# A helical minibinder against a putative glutaredoxin

Alanine and glycine give a binder little to grip, and acidic side chains are costly to bury without a polar partner. This site on a putative glutaredoxin family protein from Gammaproteobacteria posed both problems for a 65-residue minibinder. All structures and binding outcomes here were computed, and none was tested experimentally.

Target sequence: MIRIYGIASCDTCRKARQWLTSAGIEHAWIDLRTDGITRERLEQWREVLGDAALINKRSKTWRDFDTKQRQATEADPLPVLVDHPTLIKRPILETPTTTLAGFSAARYEAALAGAD

Starting binder: SPFSTPEGRRNARKLRAAFHFLRRMRRKVRRLRRQGEHEKARKLAAPYRRIRRMAMRKRRAFLAQ

Predicted structure:
Amino acid sequence: MIRIYGIASCDTCRKARQWLTSAGIEHAWIDLRTDGITRERLEQWREVLGDAALINKRSKTWRDFDTKQRQATEADPLPVLVDHPTLIKRPILETPTTTLAGFSAARYEAALAGAD
Amino acid sequence: SPFSTPEGRRNARKLRAAFHFLRRMRRKVRRLRRQGEHEKARKLAAPYRRIRRMAMRKRRAFLAQ
Repeated sequence: MIRIYGIASCDTCRKARQWLTSAGIEHAWIDLRTDGITRERLEQWREVLGDAALINKRSKTWRDFDTKQRQATEADPLPVLVDHPTLIKRPILETPTTTLAGFSAARYEAALAGAD
Repeated sequence: SPFSTPEGRRNARKLRAAFHFLRRMRRKVRRLRRQGEHEKARKLAAPYRRIRRMAMRKRRAFLAQ
């Protein structure tokens, strides 16, 4: 099963979902705000993507954090990301063999063709 | 042999998964054509061909190791 995670109001998430639908690729949509996200799932993503690729530093939430909050998040991101889904980079595409953060049609096609 | 390393085994799994997806996409294109859904079939055939081309190239490179 292919899964795509994100936030419903995110333009990039909408583009990714539209691409998958137009390409006829069966997938499940998971909304990080309304469906939530487990610490265990975030740990799996961190292992594949790395901490830097997981944290959305362009979010208003990140910009509103003070220096101590940012340092704490970088030192131990998972509890903060569970409580603040807008800090999670999105969309996240999970296939049986890979995990991607962000969207481009070329990256999605390469992943489905067996690329990293 | 490429199958003797962890990297080679991961690449083999990715290729197998890729050709599994390609088989399902091909079946869907064929089904849409049989149903007369020619516009939907054309829209699916384009990404199918692009993904297939990349997967075939990767399989060739993998087997040449």

Each design was compared with its parent sequence, the best one up to that point. All mutations were in the binder.

## Helix 2 and its contacts

Pro47Lys was annotated as strongly affinity-reducing in the prediction. Binder Pro47 had rested against target Ala23, and the variant could not be placed reliably on the target. A long, charged side chain probably suited that small nonpolar contact poorly.

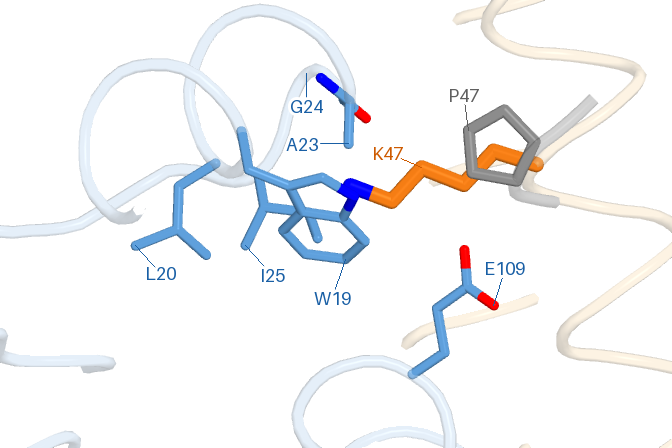
Pro47Lys overlaid on the parent pose, with the old side chain gray, the new one orange and target residues, including Trp19, Ala23 and Glu109, blue. These views use one predicted model apiece and draw its polar contacts as dashes; only those that persist from model to model count as bonds in the text.

Lys58Tyr was evaluated next and gave a far looser predicted binder than the parent sequence. The lysine had lain along target Gly114 and Ala115, whereas tyrosine yielded no dependable complex. A rigid ring may have been unable to follow this loop as a flexible chain could.

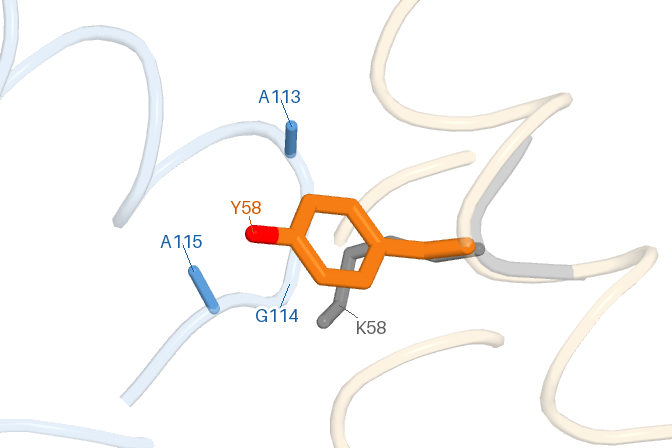
Lys58Tyr overlaid on the parent pose beside target Ala113, Gly114 and Ala115.

For Ala17Ile/Arg50Glu, the predicted outcome was a large loss of affinity. Binder Ala17, on helix 1, had only grazed target Thr97, while binder Arg50 had formed a salt bridge with target Glu109. The variant's binding mode was uncertain. Repulsion between the glutamates was plausible, although this design did not separate the two mutations.

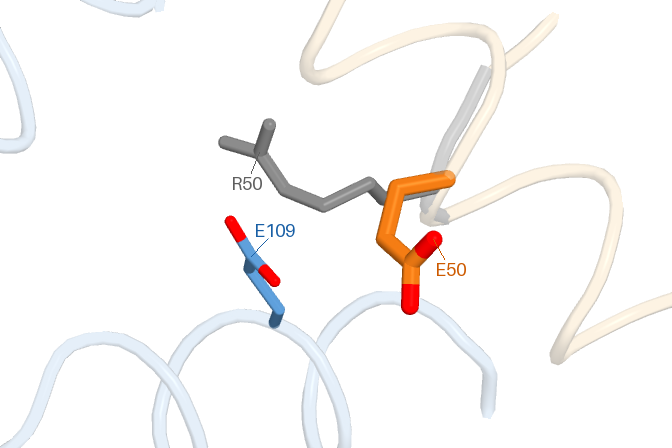
Arg50Glu overlaid on the parent pose beside target Glu109.

## The edges of the interface

Against the target, the Asn11Thr variant was a better predicted binder, and it became the parent sequence. Neither side chain at this helix 1 position made a lasting target contact. Elsewhere, binder Met25 gained packing against target Ala23 and binder Pro47 lost it. The contacts offered no direct explanation for the gain.

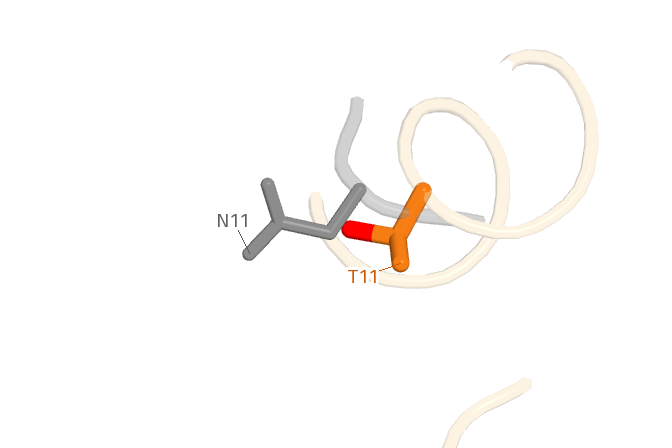
Asn11Thr, with no target residue close enough to be drawn.

With Arg24Ser/Lys58Asp in place, the parent sequence was expected to remain much the better binder. The pair removed binder Arg24, which formed a salt bridge with target Glu26, and the lysine lying on target Gly114 and Ala115. No convincing complex emerged. Making the binder more negative probably suited this acidic site poorly, but neither mutation could be blamed alone.

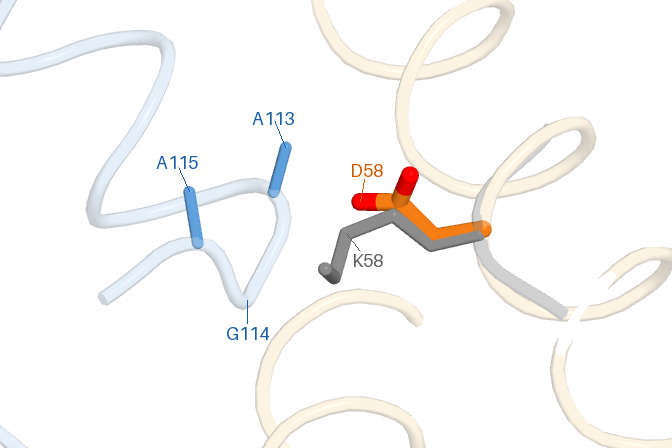
Lys58Asp overlaid on the parent pose near target Ala113, Gly114 and Ala115.

## The nonpolar center

Phe21Val was likely an improvement in predicted binding and was carried forward. On helix 1, the phenylalanine had covered target Ile2, Ile25 and Leu112, whereas valine only brushed Ile25. However, binder Met25, Leu44 and Pro47 gained packing on target Ile25, Gly24 and Ala23, respectively. Removing the ring may have let both helices settle more closely.

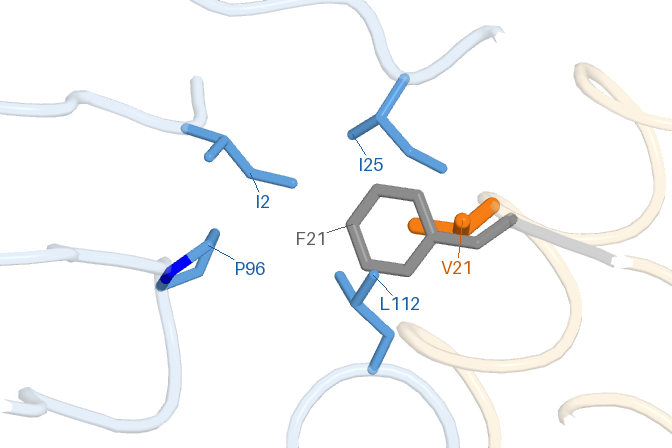
Phe21Val among target Ile2, Ile25, Pro96 and Leu112.

The prediction marked Ala55Leu as strongly affinity-reducing. This helix 2 alanine had sat directly against target Ala113, and leucine left the binder without a well-defined placement. The spot apparently had room for little more than a methyl group.

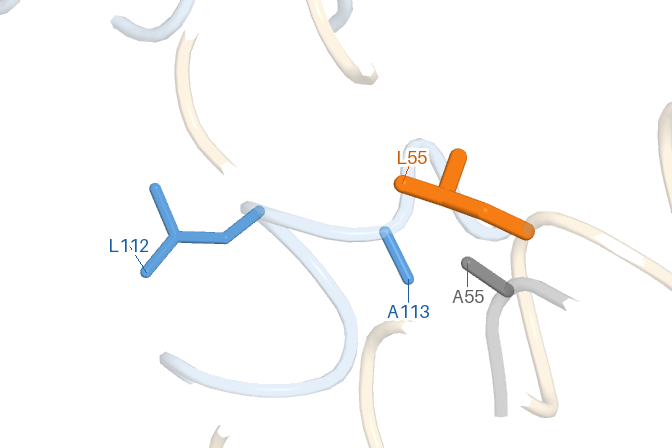
Ala55Leu beside target Leu112 and Ala113.

## Around the target's C-terminus

On evaluation, Lys14Tyr gave a much looser modeled binder than the parent sequence. The helix 1 lysine had packed against target Thr97 and Gly114 and formed a salt bridge with Asp116. Tyrosine still met target Thr97 and Asp116 but could not supply the charge, a likely cause of the decline. Binder Leu44 and Pro47 also lost contacts, while binder Lys28 gained a hydrogen bond to the backbone of target Thr21.

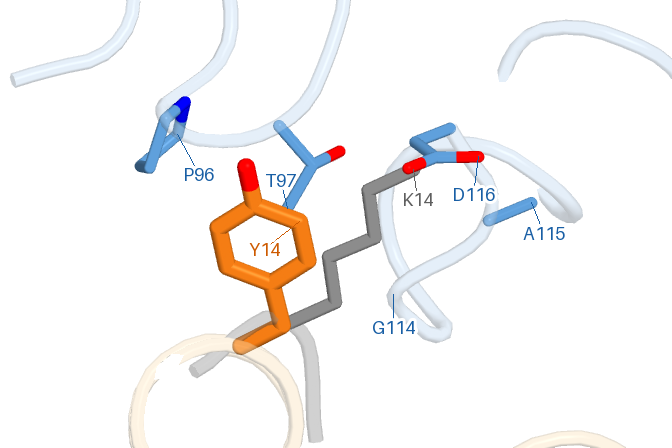
Lys14Tyr near target Thr97, Gly114 and Asp116.

For Ala17Leu/Met54Val, the computed outcome was a loss of affinity. Binder Leu17 only skimmed target Thr95, Pro96 and Thr97. On helix 2, methionine had spanned target Glu109, Ala110 and Ala113, but valine reached only Ala113. Binder Val21 and Lys28 gained contacts, while Met25, Leu44 and Pro47 lost some. Valine's short reach and weaker helix preference could have contributed, though its effect was not isolated.

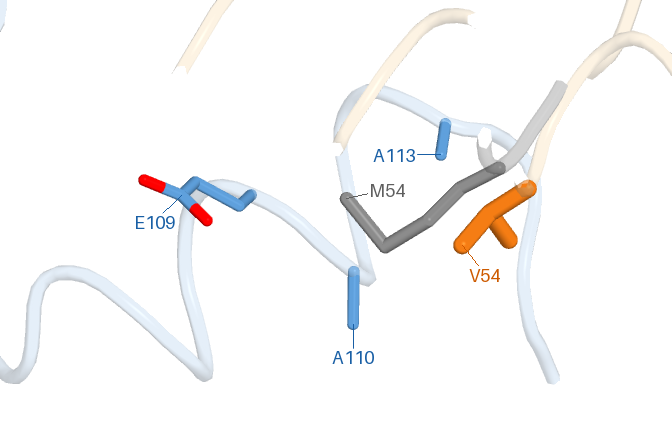
Met54Val beside target Glu109, Ala110 and Ala113.

## Along the target's helices and adjoining loops

The Leu44Ala variant was predicted to bind the target better than the parent sequence and replaced it. Leucine on helix 2 had contacted target Ala23 and Gly24, and alanine kept only Ala23. Binder Lys28 also lost its packing on target Gly24. These losses did not explain the gain, although relief of crowding was possible.

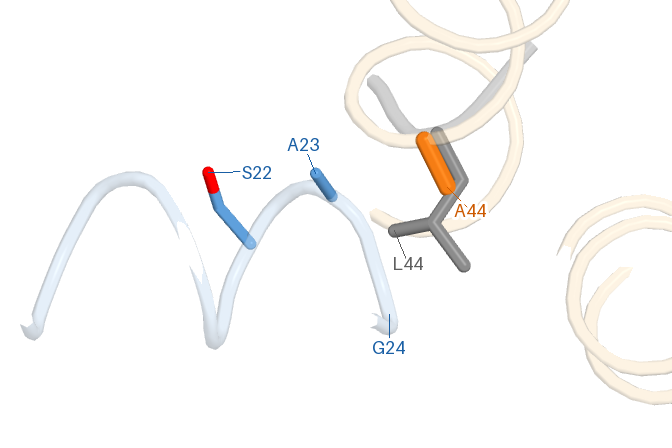
Leu44Ala beside target Ser22, Ala23 and Gly24.

If Ile51Leu were adopted, the parent sequence would be by far the better predicted binder. The helix 2 isoleucine had nestled against target Glu109, Leu112 and Ala113, and its isomer gave no trustworthy complex. Since the two are similarly hydrophobic, the position of the branch probably mattered.

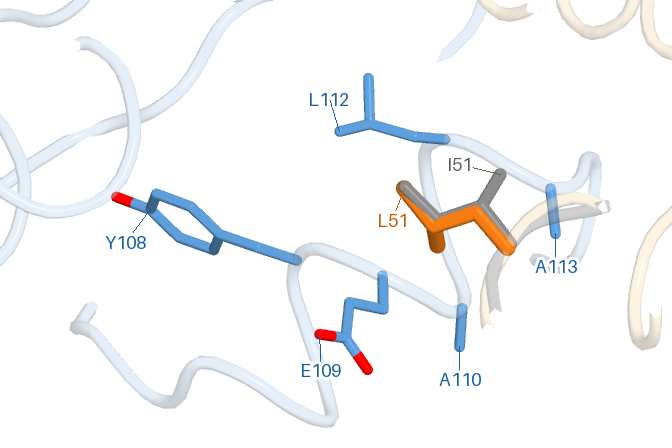
Ile51Leu overlaid on the parent pose near target Glu109, Leu112 and Ala113.

Ala17Leu/Arg24Gln was likely an improvement in modeled binding, and both mutations were kept. Where alanine had scarcely reached target Thr97, leucine packed against target Thr95 and Pro96. Glutamine replaced the salt bridge to target Glu26 with packing and hydrogen bonds to that residue's side chain and backbone, a role suited to an amide that can both donate and accept. Binder Val21 gained packing on target Ile25, as did binder Met25 and Lys28 on target Ala23. Binder Pro47 and Lys58 lost their packing on target Ala23 and Gly114, respectively. The credit belonged to the pair, particularly as Ala17Leu had also appeared in a poorer design.

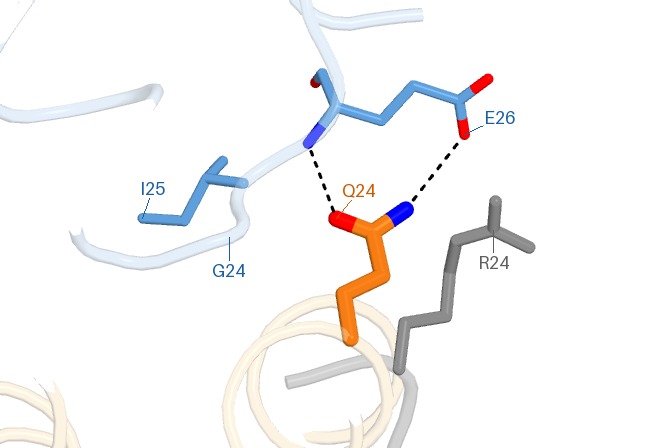
Arg24Gln beside target Gly24, Ile25 and Glu26.

## Facing target Glu109 and Ala113

Arg50Met was annotated as roughly affinity-neutral in the prediction and was not retained. Methionine lost the salt bridge with target Glu109 but still packed against it, and binder Pro47 gained packing on target Trp19. The salt bridge therefore seemed dispensable when a long, neutral chain kept the contact.

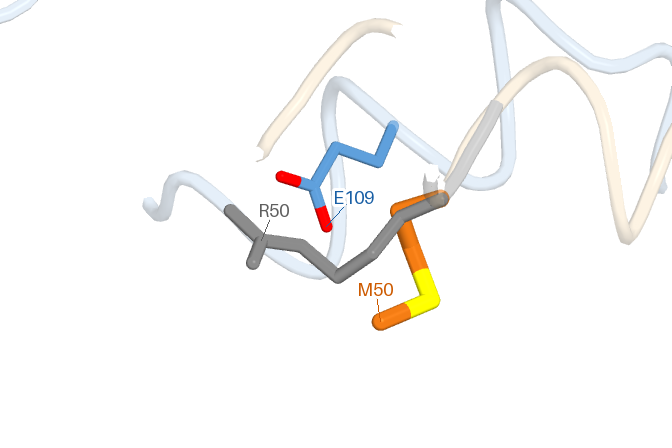
Arg50Met beside target Glu109.

When Pro47Glu was evaluated, the result was a far looser predicted binder than the parent sequence. The proline had lightly touched target Trp19 and Glu109, and the variant found no reliable orientation. Repulsion from target Glu109 was possible, but the earlier lysine result suggested that either charge was unwelcome here.

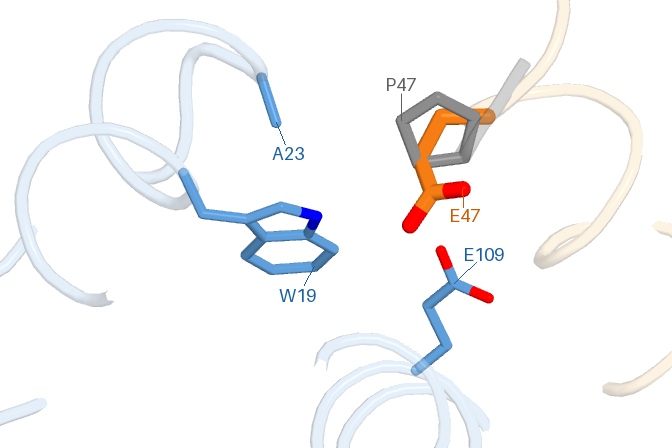
Pro47Glu overlaid on the parent pose near target Trp19, Ala23 and Glu109.

For Pro47Leu, the predicted outcome was essentially no change in affinity, so the parent sequence stayed. Leucine packed more fully than proline against target Trp19 and Glu109, but binder Arg50, Ile51 and Met54 lost packing on target Glu109, Leu112 and Ala115, respectively. The position appeared to accept another nonpolar residue, with local gains perhaps offset along the helix.

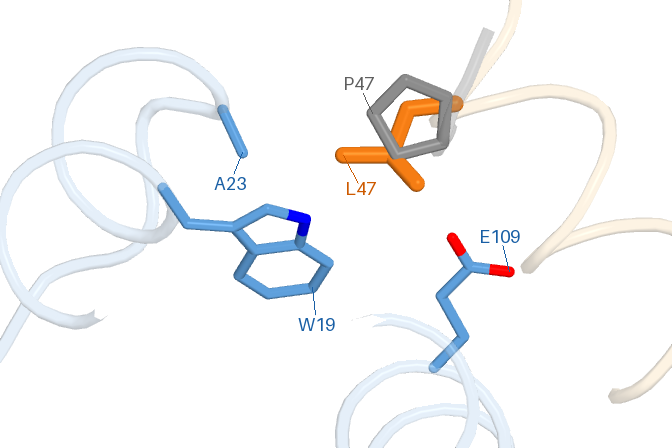
Pro47Leu near target Trp19, Ala23 and Glu109.

Toward the target, the Ala18Ile/Ala55Leu variant was a far worse modeled binder than the parent sequence. Both alanines, one on each helix, had rested on target Ala113. Isoleucine reached target Leu112 as well, but leucine made only glancing contact with Ala113. Binder Leu17 lost target Thr95 and binder Met54 lost target Ala115, although binder Lys58 regained target Gly114. Added bulk may have disturbed the fit. Because Ala55Leu had already fared badly alone, the effect of Ala18Ile remained unclear.

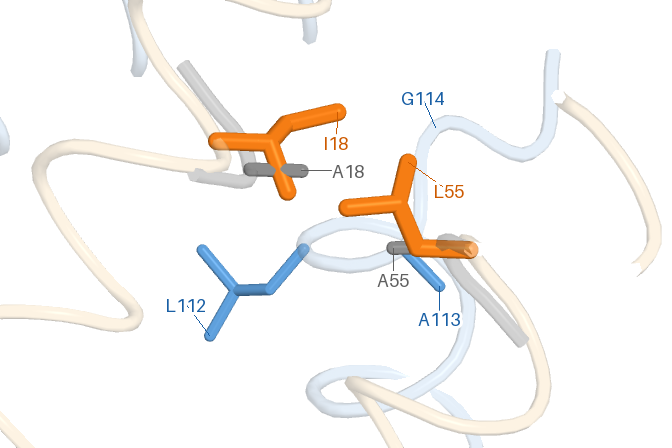
Ala18Ile/Ala55Leu around target Leu112, Ala113 and Gly114.

With Arg50Glu alone, the parent sequence was predicted to stay well ahead as a binder. The arginine had paired with target Glu109, and the glutamate variant had no credible bound arrangement. Since neutral methionine had been tolerated, repulsion between like charges was a likelier cause than the missing salt bridge.

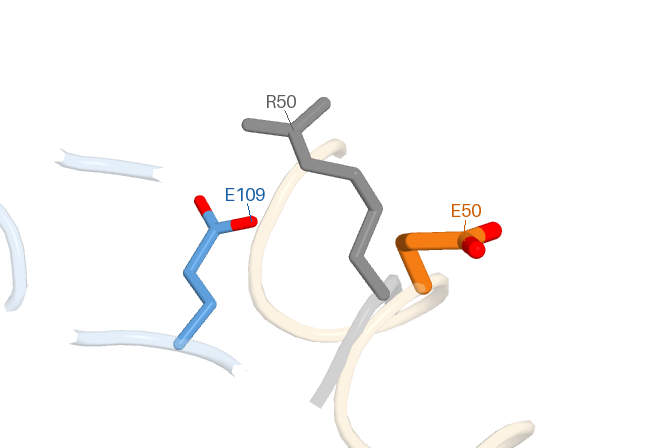
Arg50Glu superimposed on the parent pose next to target Glu109.

## What the site favored

The best design carried Asn11Thr/Ala17Leu/Phe21Val/Arg24Gln/Leu44Ala. It was predicted to bind far better than the start, and its interface was modeled with confidence.

Final binder: SPFSTPEGRRTARKLRLAFHVLRQMRRKVRRLRRQGEHEKARKAAAPYRRIRRMAMRKRRAFLAQ

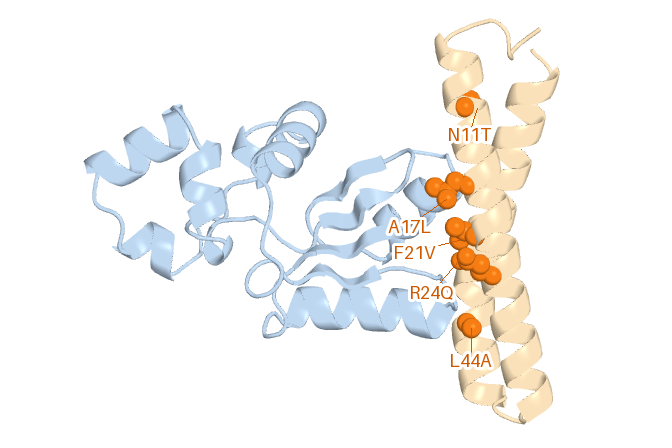
The final complex, with the target pale blue, the binder pale orange and side chains that differ from the start as orange spheres.

On binder helix 1, the predictions favored a positive Lys14 for target Asp116 and, as a pair, a nonpolar Leu17 on target Thr95 and Pro96 with a hydrogen-bonding Gln24 at target Glu26. A compact Val21, together with binder Met25 and Lys28, covered target Ala23 to Ile25.

Target Ala113 was surrounded by the binder's small Ala18 and Ala55, its β-branched Ile51 and its long, flexible Met54, although positions 18 and 54 were never varied alone. Elsewhere on helix 2, the predictions preferred alanine to leucine at 44, and accepted proline or leucine at 47 and arginine or methionine at 50.

They disfavored tyrosine at binder positions 14 and 58, either charge at 47, glutamate at 50, and leucine at 51 or 55. Overall, the models favored closely fitting side chains over sheer bulk, with no new negative charge facing the target's acidic residues.